The target was uL14, a protein of the large ribosomal subunit. The site lay around its hydrophobic C-terminal tail, flanked by a helix and charged strands, and the binder was a nanobody. Structures and effects on binding were all computed, and none was measured.

Target sequence: MKAINAKVTRALVQGSTLATCDNSGAKLIKIISIKKLKTTKKRMPAAGIGDLFLASVKKGKPEMRKQVVFAVLVRQRKEYRRPDGTRVKFEDNAAVILKDDKGNPKGTLLKGPVAKEAAARWPGVSKIASIII

Starting nanobody: QVQLQESGGGLVQPGGSLRLSCIASGRTSILLSMGWFRQVPGKERTFVSGIALSSDATYYVNSVKGRFTISRDRAKNTVYLQMNSLKPEDTAVYYCAAAERYSFKKYWGQGTQVTVSS

A model of the two together, with the target as the first chain:
């Protein structure tokens, strides 16, 4: 039995901005919507490591700016607990840009670490990762 | 299975230097990357630096860029963290970590204490 189900705390809401860590051409994105998260309470939907979301490109190559893209969160500042009881966090929030909602990255290379929870959920992200933590 | 053993921690004055070592043993050929986390008592483990074992590409969090250097000796299966210009906020237990590409197994060392104080 694999103990891969970390309890990822989701802290990035619609309107949050974050950097990319890939070579897709986008450098800064803003979360528009988080499509796979449902809530029936007054809480805002939020994204955490491994979550797919739609974002608008705020900085990057001219052809990328203002475009709406799919992205996956691969690092987050908000701590989360792993199955062995440890709590882990990163110094930044970072995302990978996708070509589609199926996890196919637009870029070919990730800079810096990818949280293993994101790599485990998205094989396409794992394939281009060089550091997984 | 893979085992990790850290060494090199200690007490230093602000501005001083230490070099941490992490020796990997066992089935090390399955590892994609190795790196370092640090943990202040009562706080979370936080990523510090990492290295890709195939390409030697490195990454550093902003708080340590320019002060810390990660490197490795392929023949000895050892990763080093050279820590220069140490500050009191660098005080923590430092853990070596390693990862495979598709496995969810976590490999951690036991940790080594680094203390920066007058």
């Amino acid at each position: 039995m694999k103990a891969i189900n970390a309890k990822v705390t989701r802290a990035l809401v619609q309107g949050s901005t974050l950097a990319t860590c890939d070579n897709s051409g986008a450098k800064l994105i803003k979360i528009i919507s988080i499509k796979k998260l449902k809530t029936t309470k007054k809480r805002m939907p939020a994204a955490g490591i491994g979550d797919l979301f739609l974002a608008s490109v705020k900085k990057g190559k001219p052809e990328m700016r203002k475009q709406v893209v799919f992205a996956v969160l691969v690092r987050q500042r908000k701590e989360y607990r792993r199955p062995d009881g440890t709590r882990v966090k990163f110094e930044d929030n970072a995302a990978v840009i996708l070509k589609d909602d199926k996890g196919n990255p637009k870029g070919t290379l990730l800079k810096g670490p990818v949280a293993k929870e994101a790599a485990a959920r998205w094989p396409g992200v794992s394939k281009i990762a060089s550091i997984i933590i | 299975q893979v085992q990790l053993q850290e060494s090199g921690g200690g007490l230093v004055q602000p501005g001083g230097s230490l070099r941490l070592s992490c020796i990997a043993s066992g089935r090390t050929s399955i590892l994609l990357s190795m790196g370092w986390f640090r943990q202040v008592p009562g706080k979370e483990r936080t990523f510090v630096s990492g290295i890709a074992l195939s390409s030697d590409a490195t990454y550093y969090v902003n708080s340590v860029k320019g002060r810390f250097t990660i490197s490795r000796d392929r023949a000895k299966n050892t990763v080093y963290l050279q820590m220069n210009s140490l500050k009191p906020e660098d005080t923590a237990v430092y853990y070596c970590a390693a990862a495979e590409r598709y496995s969810f197994k976590k490999y951690w060392g036991q940790g080594t204490q680094v203390t920066v104080s007058s």

Numbering ran sequentially along each chain, without an antibody scheme. The nanobody began with CDR1 against target Ser130 to Ile132, framework Phe37 and Phe47 against target Ile133, and CDR3 reaching target Lys116 and Ala120. Each variant carried replacements in the nanobody and was compared with the reference, the best design so far.

## Variant 1: CDR1 and CDR2

With p.Ser33Gln/p.Ala57Lys, predicted affinity fell sharply. Ser33 had rested on target Ile131 and hydrogen-bonded to the Ile132 backbone, while Ala57 only grazed Ile131. Both side chains grew, but the variant could not be placed reliably, and their effects could not be separated.

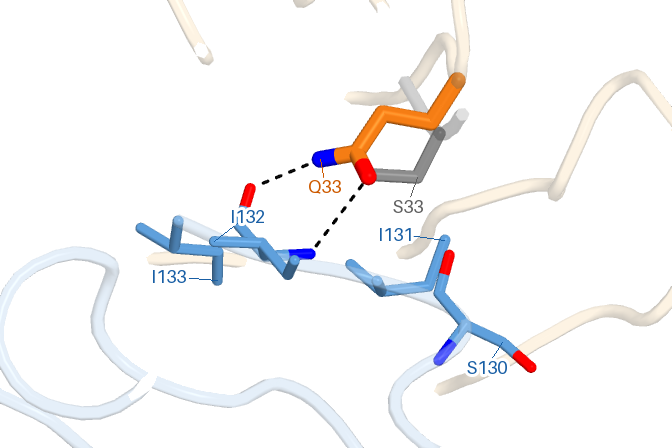
Close-up of p.Ser33Gln near target Ser130 to Ile133, with the old side chain gray, the new one orange and target residues blue. In every panel, a dashed line is a polar contact in that particular model; the text goes by what most predictions agree on, which may be fewer bonds.

## Variant 2: CDR1 and CDR3

The pair p.Leu32Gly/p.Phe104Ile caused a large fall in predicted affinity. Leu32 had covered target Ser130 and Ile132. Phe104 had touched target Lys2, Ile4 and Ala120, its backbone hydrogen-bonding to Lys116. Both replacements removed hydrophobic surface, which may explain why no dependable pose emerged.

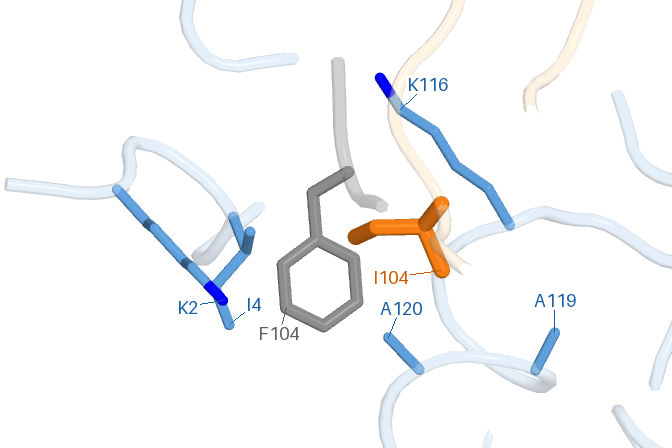
Here p.Phe104Ile is overlaid on the reference pose near target Lys2, Ile4, Lys116 and Ala120.

## Variant 3: position 105

For p.Lys105Tyr, predicted affinity fell steeply. Lys105 had made no lasting contact with the target, and the tyrosine variant had no trustworthy placement, so the contacts offered no explanation.

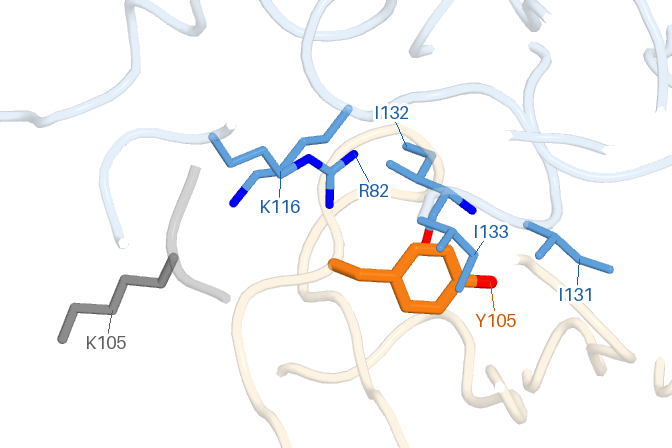
The reference pose is overlaid with p.Lys105Tyr near target Arg82, Lys116 and Ile132.

## Variant 4: position 33

On its own, p.Ser33Gln lowered predicted affinity greatly. The binding mode became uncertain once glutamine replaced the serine bonded to target Ile132. In this background, the longer side chain alone was enough to cause a loss like that of the first variant.

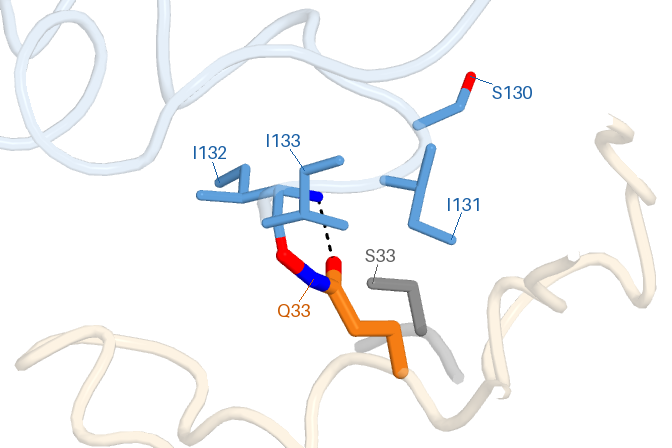
This view shows p.Ser33Gln beside target Ser130 to Ile133.

## Variant 5: positions 33 and 104

Predicted affinity fell a long way with p.Ser33Asp/p.Phe104Trp. A charge replaced the serine beside hydrophobic target Ile131, and a larger ring replaced the phenylalanine against target Ala120. Either might have been hard to accommodate, but there was no reliable pose to inspect.

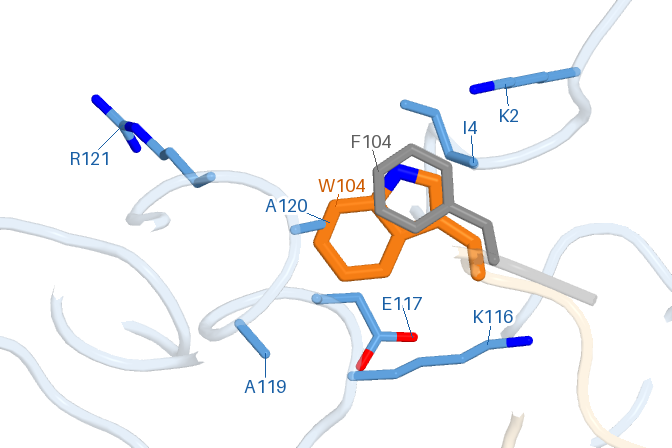
Here p.Phe104Trp is overlaid on the reference pose near target Ile4, Lys116 and Ala120.

## Variant 6: position 104

With p.Phe104Leu, predicted affinity rose sharply. Leucine gave up target Lys2 and Ile4, kept Ala120 and the backbone hydrogen bond to Lys116, and now also nestled against Lys116. Nanobody Ala97, Lys106 and Trp108 gained contacts with target Ile133, Asp84 and Val88, respectively. The smaller hydrophobic side chain probably let CDR3 settle better against the helix. This variant became the reference.

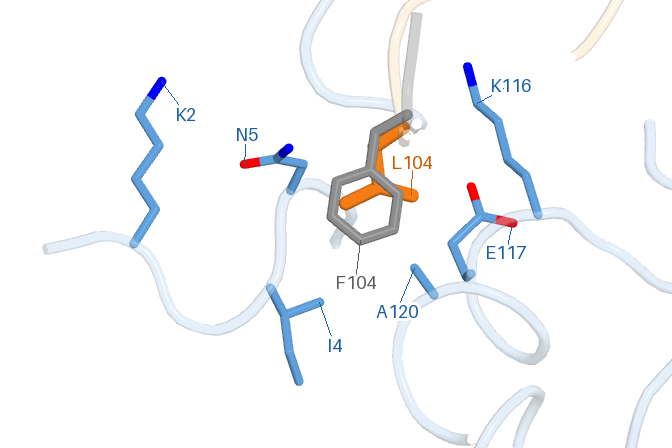
This view shows p.Phe104Leu with target Lys2, Ile4, Lys116 and Ala120.

## Variant 7: positions 33 and 51

The combination p.Ser33Asp/p.Ile51Asn brought a large fall in predicted affinity. Asp33 kept serine's contacts with target Ile131 and Ile132, and position 51 still only brushed Ile131. The pose shifted, however: Leu104 reached target Ile132, while the framework lost contacts with target Glu79, Thr86 and Val88. Position 51 usually faces a nanobody's core, so asparagine may have unsettled CDR2.

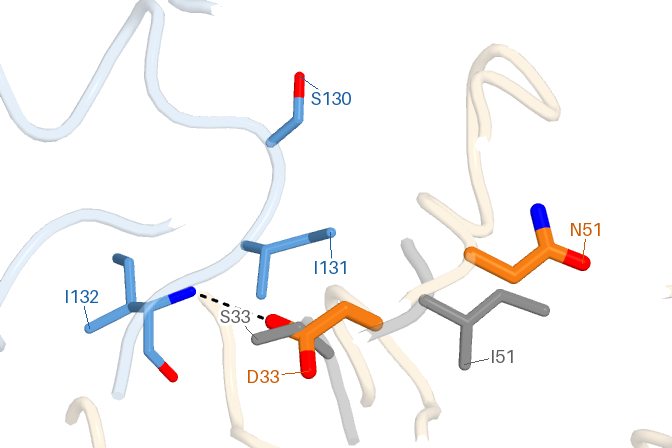
The pair p.Ser33Asp/p.Ile51Asn appears beside target Ser130 to Ile132.

## Variant 8: positions 33 and 101

Predicted affinity fell heavily with p.Ser33Gln/p.Arg101Tyr. Arg101 had hydrogen-bonded to the backbone of target Ser126, Lys127 and Ala129, and Ser33 to that of Ile132. With both anchors altered, no convincing arrangement was found.

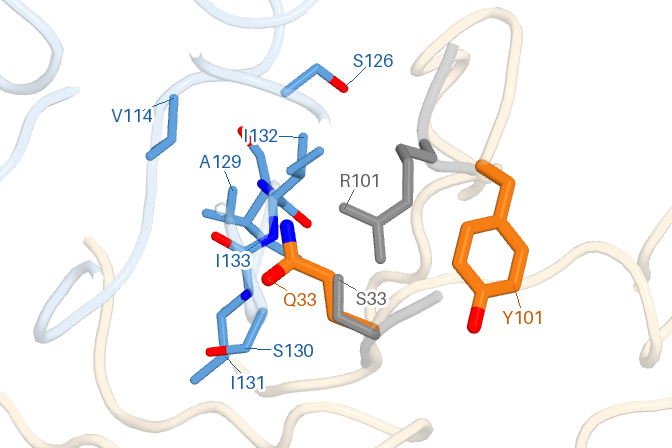
The pair p.Ser33Gln/p.Arg101Tyr is overlaid on the reference pose near target Ser126, Ala129 and Ile132.

## Variant 9: position 101

Taken alone, p.Arg101Tyr produced a steep fall in predicted affinity, and the pose was unresolved. Arginine can donate hydrogen bonds to several backbone carbonyls at once. Tyrosine's hydroxyl probably could not reproduce that network around target Ser126 to Ala129.

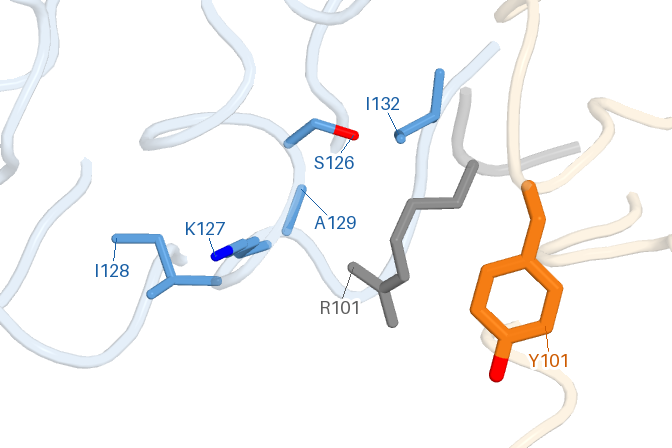
Here p.Arg101Tyr is overlaid on the reference pose near target Ser126 to Ala129.

## Variant 10: positions 32 and 104

After p.Leu32Gly/p.Leu104Tyr, predicted affinity was far lower. Glycine removed the side chain covering target Ser130 and Ile132, and tyrosine put a ring where leucine had met target Lys116 and Ala120. The complex was poorly defined, and either replacement could have been responsible.

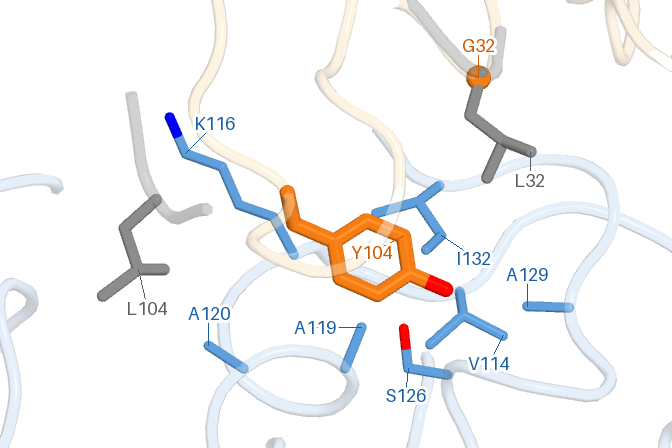
The pair p.Leu32Gly/p.Leu104Tyr is overlaid on the reference pose near target Lys116, Ala120 and Ile132.

## Variant 11: position 32

With p.Leu32Gln, predicted affinity held about level. Where leucine had simply leaned on the tail, glutamine hydrogen-bonded to the backbone of target Ser130 and Ile132 and touched Ile131 and Ile132. Nanobody Ala52, Ala97 and Arg101 lost contacts with target Ser130, Ile133 and Lys127, respectively, perhaps cancelling the gain. The reference kept Leu32.

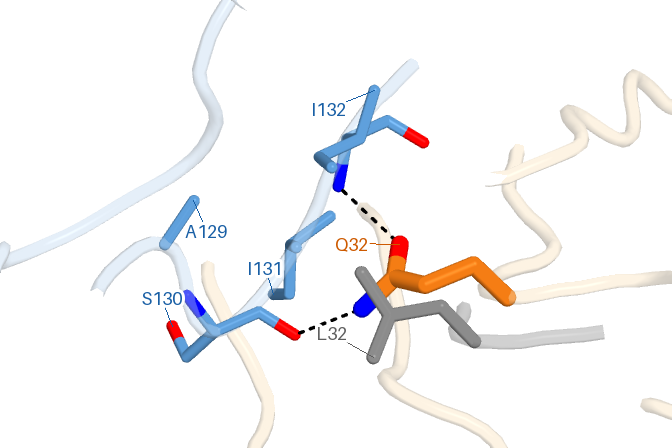
This view shows p.Leu32Gln beside target Ala129 to Ile132.

## Variant 12: position 59

The replacement p.Tyr59Glu sent predicted affinity sharply down. Tyrosine had lain against target Gly112 and Pro113. Glutamate hydrogen-bonded to target Ser130 and the Gly112 backbone but left Pro113, and nanobody Ser33, Ala52 and Ala97 lost contacts along the tail. The new hydrogen bonds apparently could not repay the loss of a ring against proline.

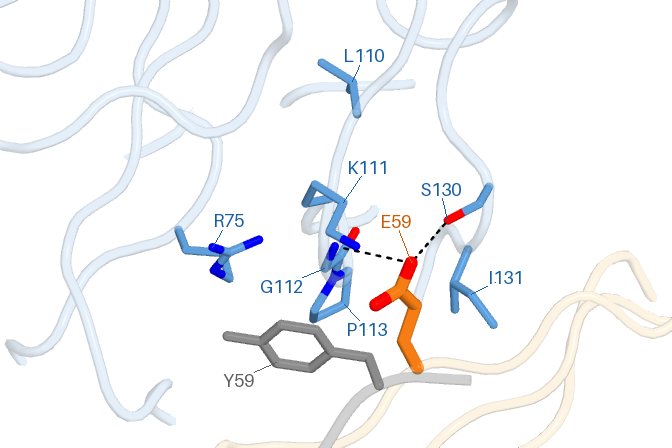
This view shows p.Tyr59Glu near target Gly112, Pro113, Ser130 and Ile131.

## Variant 13: positions 33 and 50

A large fall in predicted affinity followed p.Ser33Phe/p.Gly50Asn. Ser33 had touched target Ile131, and Gly50 had skimmed it. Enlarging both may have crowded the tail, although the placement was too uncertain to show this.

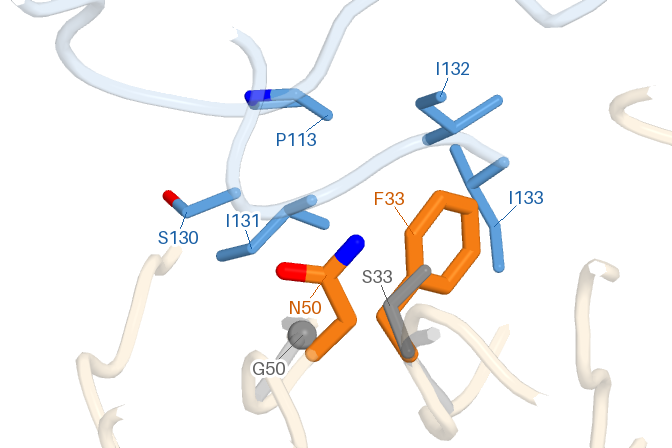
The pair p.Ser33Phe/p.Gly50Asn is overlaid on the reference pose near target Pro113 and Ser130 to Ile133.

## Variant 14: positions 33 and 106

With p.Ser33Gln/p.Lys106Arg, predicted affinity rose. Gln33 kept the hydrogen bond to the target Ile132 backbone and now leaned on that residue. Arg106 traded lysine's salt bridge with target Asp84 for a bond to the Ile132 backbone, despite the nearby positive charges of target Arg82 and Lys116. As the pose shifted, framework Glu44 moved away from like-charged target Glu79 and formed a salt bridge with Arg81.

Glutamine's earlier losses thus seemed to depend on context, though neither replacement was tested alone in this background. Both entered the new reference.

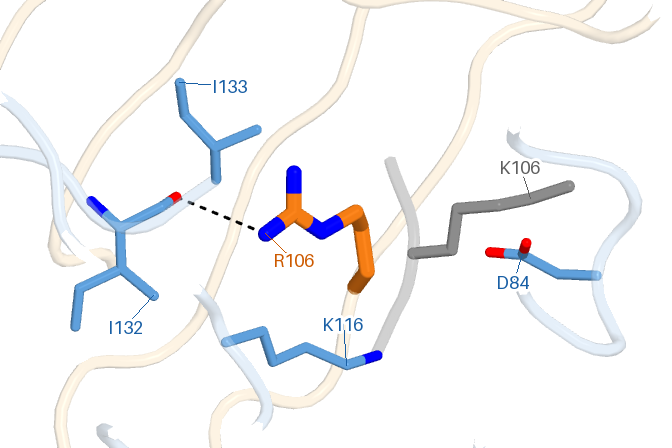
This view shows p.Lys106Arg with target Asp84, Lys116, Ile132 and Ile133.

## Variant 15: positions 51 and 59

Predicted affinity fell markedly with p.Ile51Leu/p.Tyr59Arg, and no clear pose remained. Ile51 had been marginal to the interface, whereas Tyr59 now covered target Pro113, Ile131 and Ile133 and hydrogen-bonded to Glu91. A charge plausibly suited this hydrophobic patch poorly, though Leu51 may have contributed.

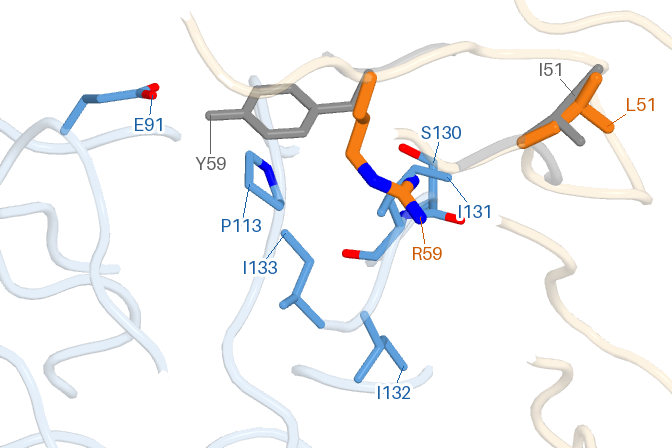
The pair p.Ile51Leu/p.Tyr59Arg is overlaid on the reference pose near target Glu91, Pro113, Ile131 and Ile133.

## Variant 16: positions 52 and 101

For p.Ala52Ser/p.Arg101Phe, predicted affinity fell greatly, leaving the binding mode undetermined. Ala52 had only brushed target Ser130 and Ile131. Phenylalanine's ring could not replace arginine's hydrogen bonds to the backbone of target Ser126 and Ala129, making it the likelier cause.

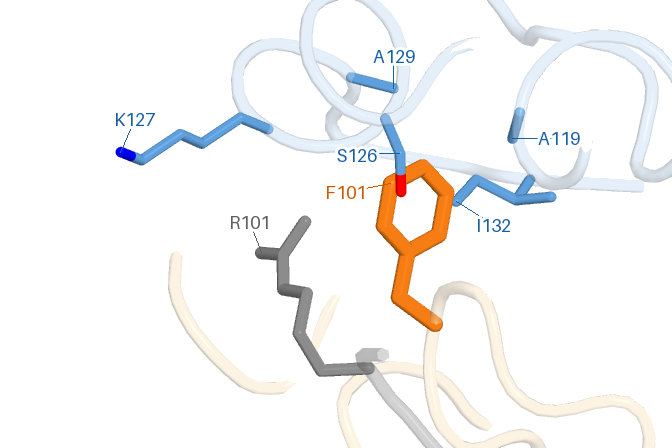
Here p.Arg101Phe is overlaid on the reference pose near target Ser126, Ala129 and Ile132.

## Variant 17: positions 33 and 51

With p.Gln33Val/p.Ile51Met, predicted affinity fell steeply. The nanobody adopted a different pose, in which neither position stayed in touch with the target. Losing glutamine's hold on target Ile132 may have mattered, but its effect was not isolated.

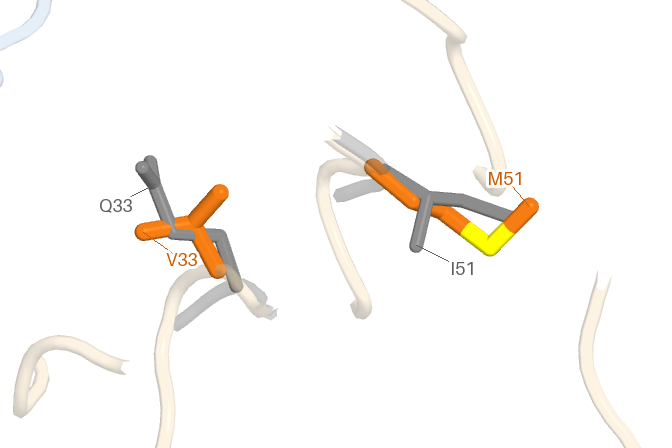
The pair p.Gln33Val/p.Ile51Met is shown with the old binder overlaid on the new pose, with no target residue near enough to draw.

## Variant 18: positions 99 and 102

The pair p.Ala99Leu/p.Tyr102Glu raised predicted affinity. Neither position had held a lasting contact in the reference. Leu99 now reached target Ile132, which nanobody Leu32 released, while Glu102 stayed clear of the target. Hydrophobic contact by leucine was a plausible explanation, but the two were only tested together. Both were kept.

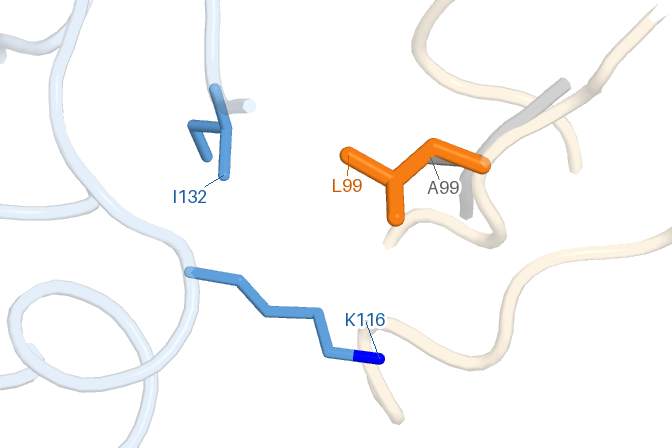
This view shows p.Ala99Leu near target Lys116 and Ile132.

## The design and its target

That last variant was the best overall. It carried p.Ser33Gln/p.Ala99Leu/p.Tyr102Glu/p.Phe104Leu/p.Lys106Arg, with a confidently modelled interface and predicted affinity far above the start.

Final nanobody: QVQLQESGGGLVQPGGSLRLSCIASGRTSILLQMGWFRQVPGKERTFVSGIALSSDATYYVNSVKGRFTISRDRAKNTVYLQMNSLKPEDTAVYYCAALERESLKRYWGQGTQVTVSS

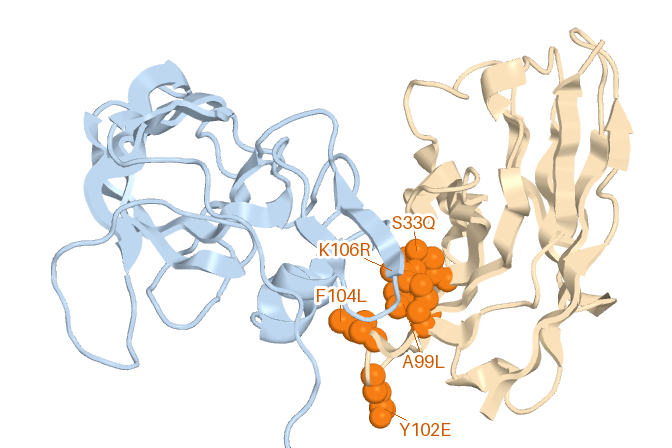
The whole final complex is shown with the target pale blue, the nanobody pale orange and side chains that differ from the start as orange spheres.

The predictions favored hydrophobic cover for the target's tail: nanobody Leu99 on Ile132, Phe47 on Ile133, and Tyr59 across Pro113, Ile131 and Ile133. They also favored a neutral polar residue at nanobody position 33 that bonded to the Ile132 backbone, first serine and later glutamine alongside Arg106. Against the helix at target Lys116 to Ala120, leucine was preferred to phenylalanine at position 104. The framework took part too, with Glu44 pairing with target Arg81 and Arg45 bonding to the target backbone at Asp84, Gly85 and Arg87.

The predictions argued against a charge at nanobody position 59, tyrosine at 105, and an aromatic replacement for Arg101, although that arginine was not among the final steady contacts. Glycine at 32 and replacements at 50 to 52 also fared badly, but only in combinations. Above all, new hydrogen bonds did not raise predicted affinity in the single replacements where hydrophobic contacts along the tail were lost in exchange.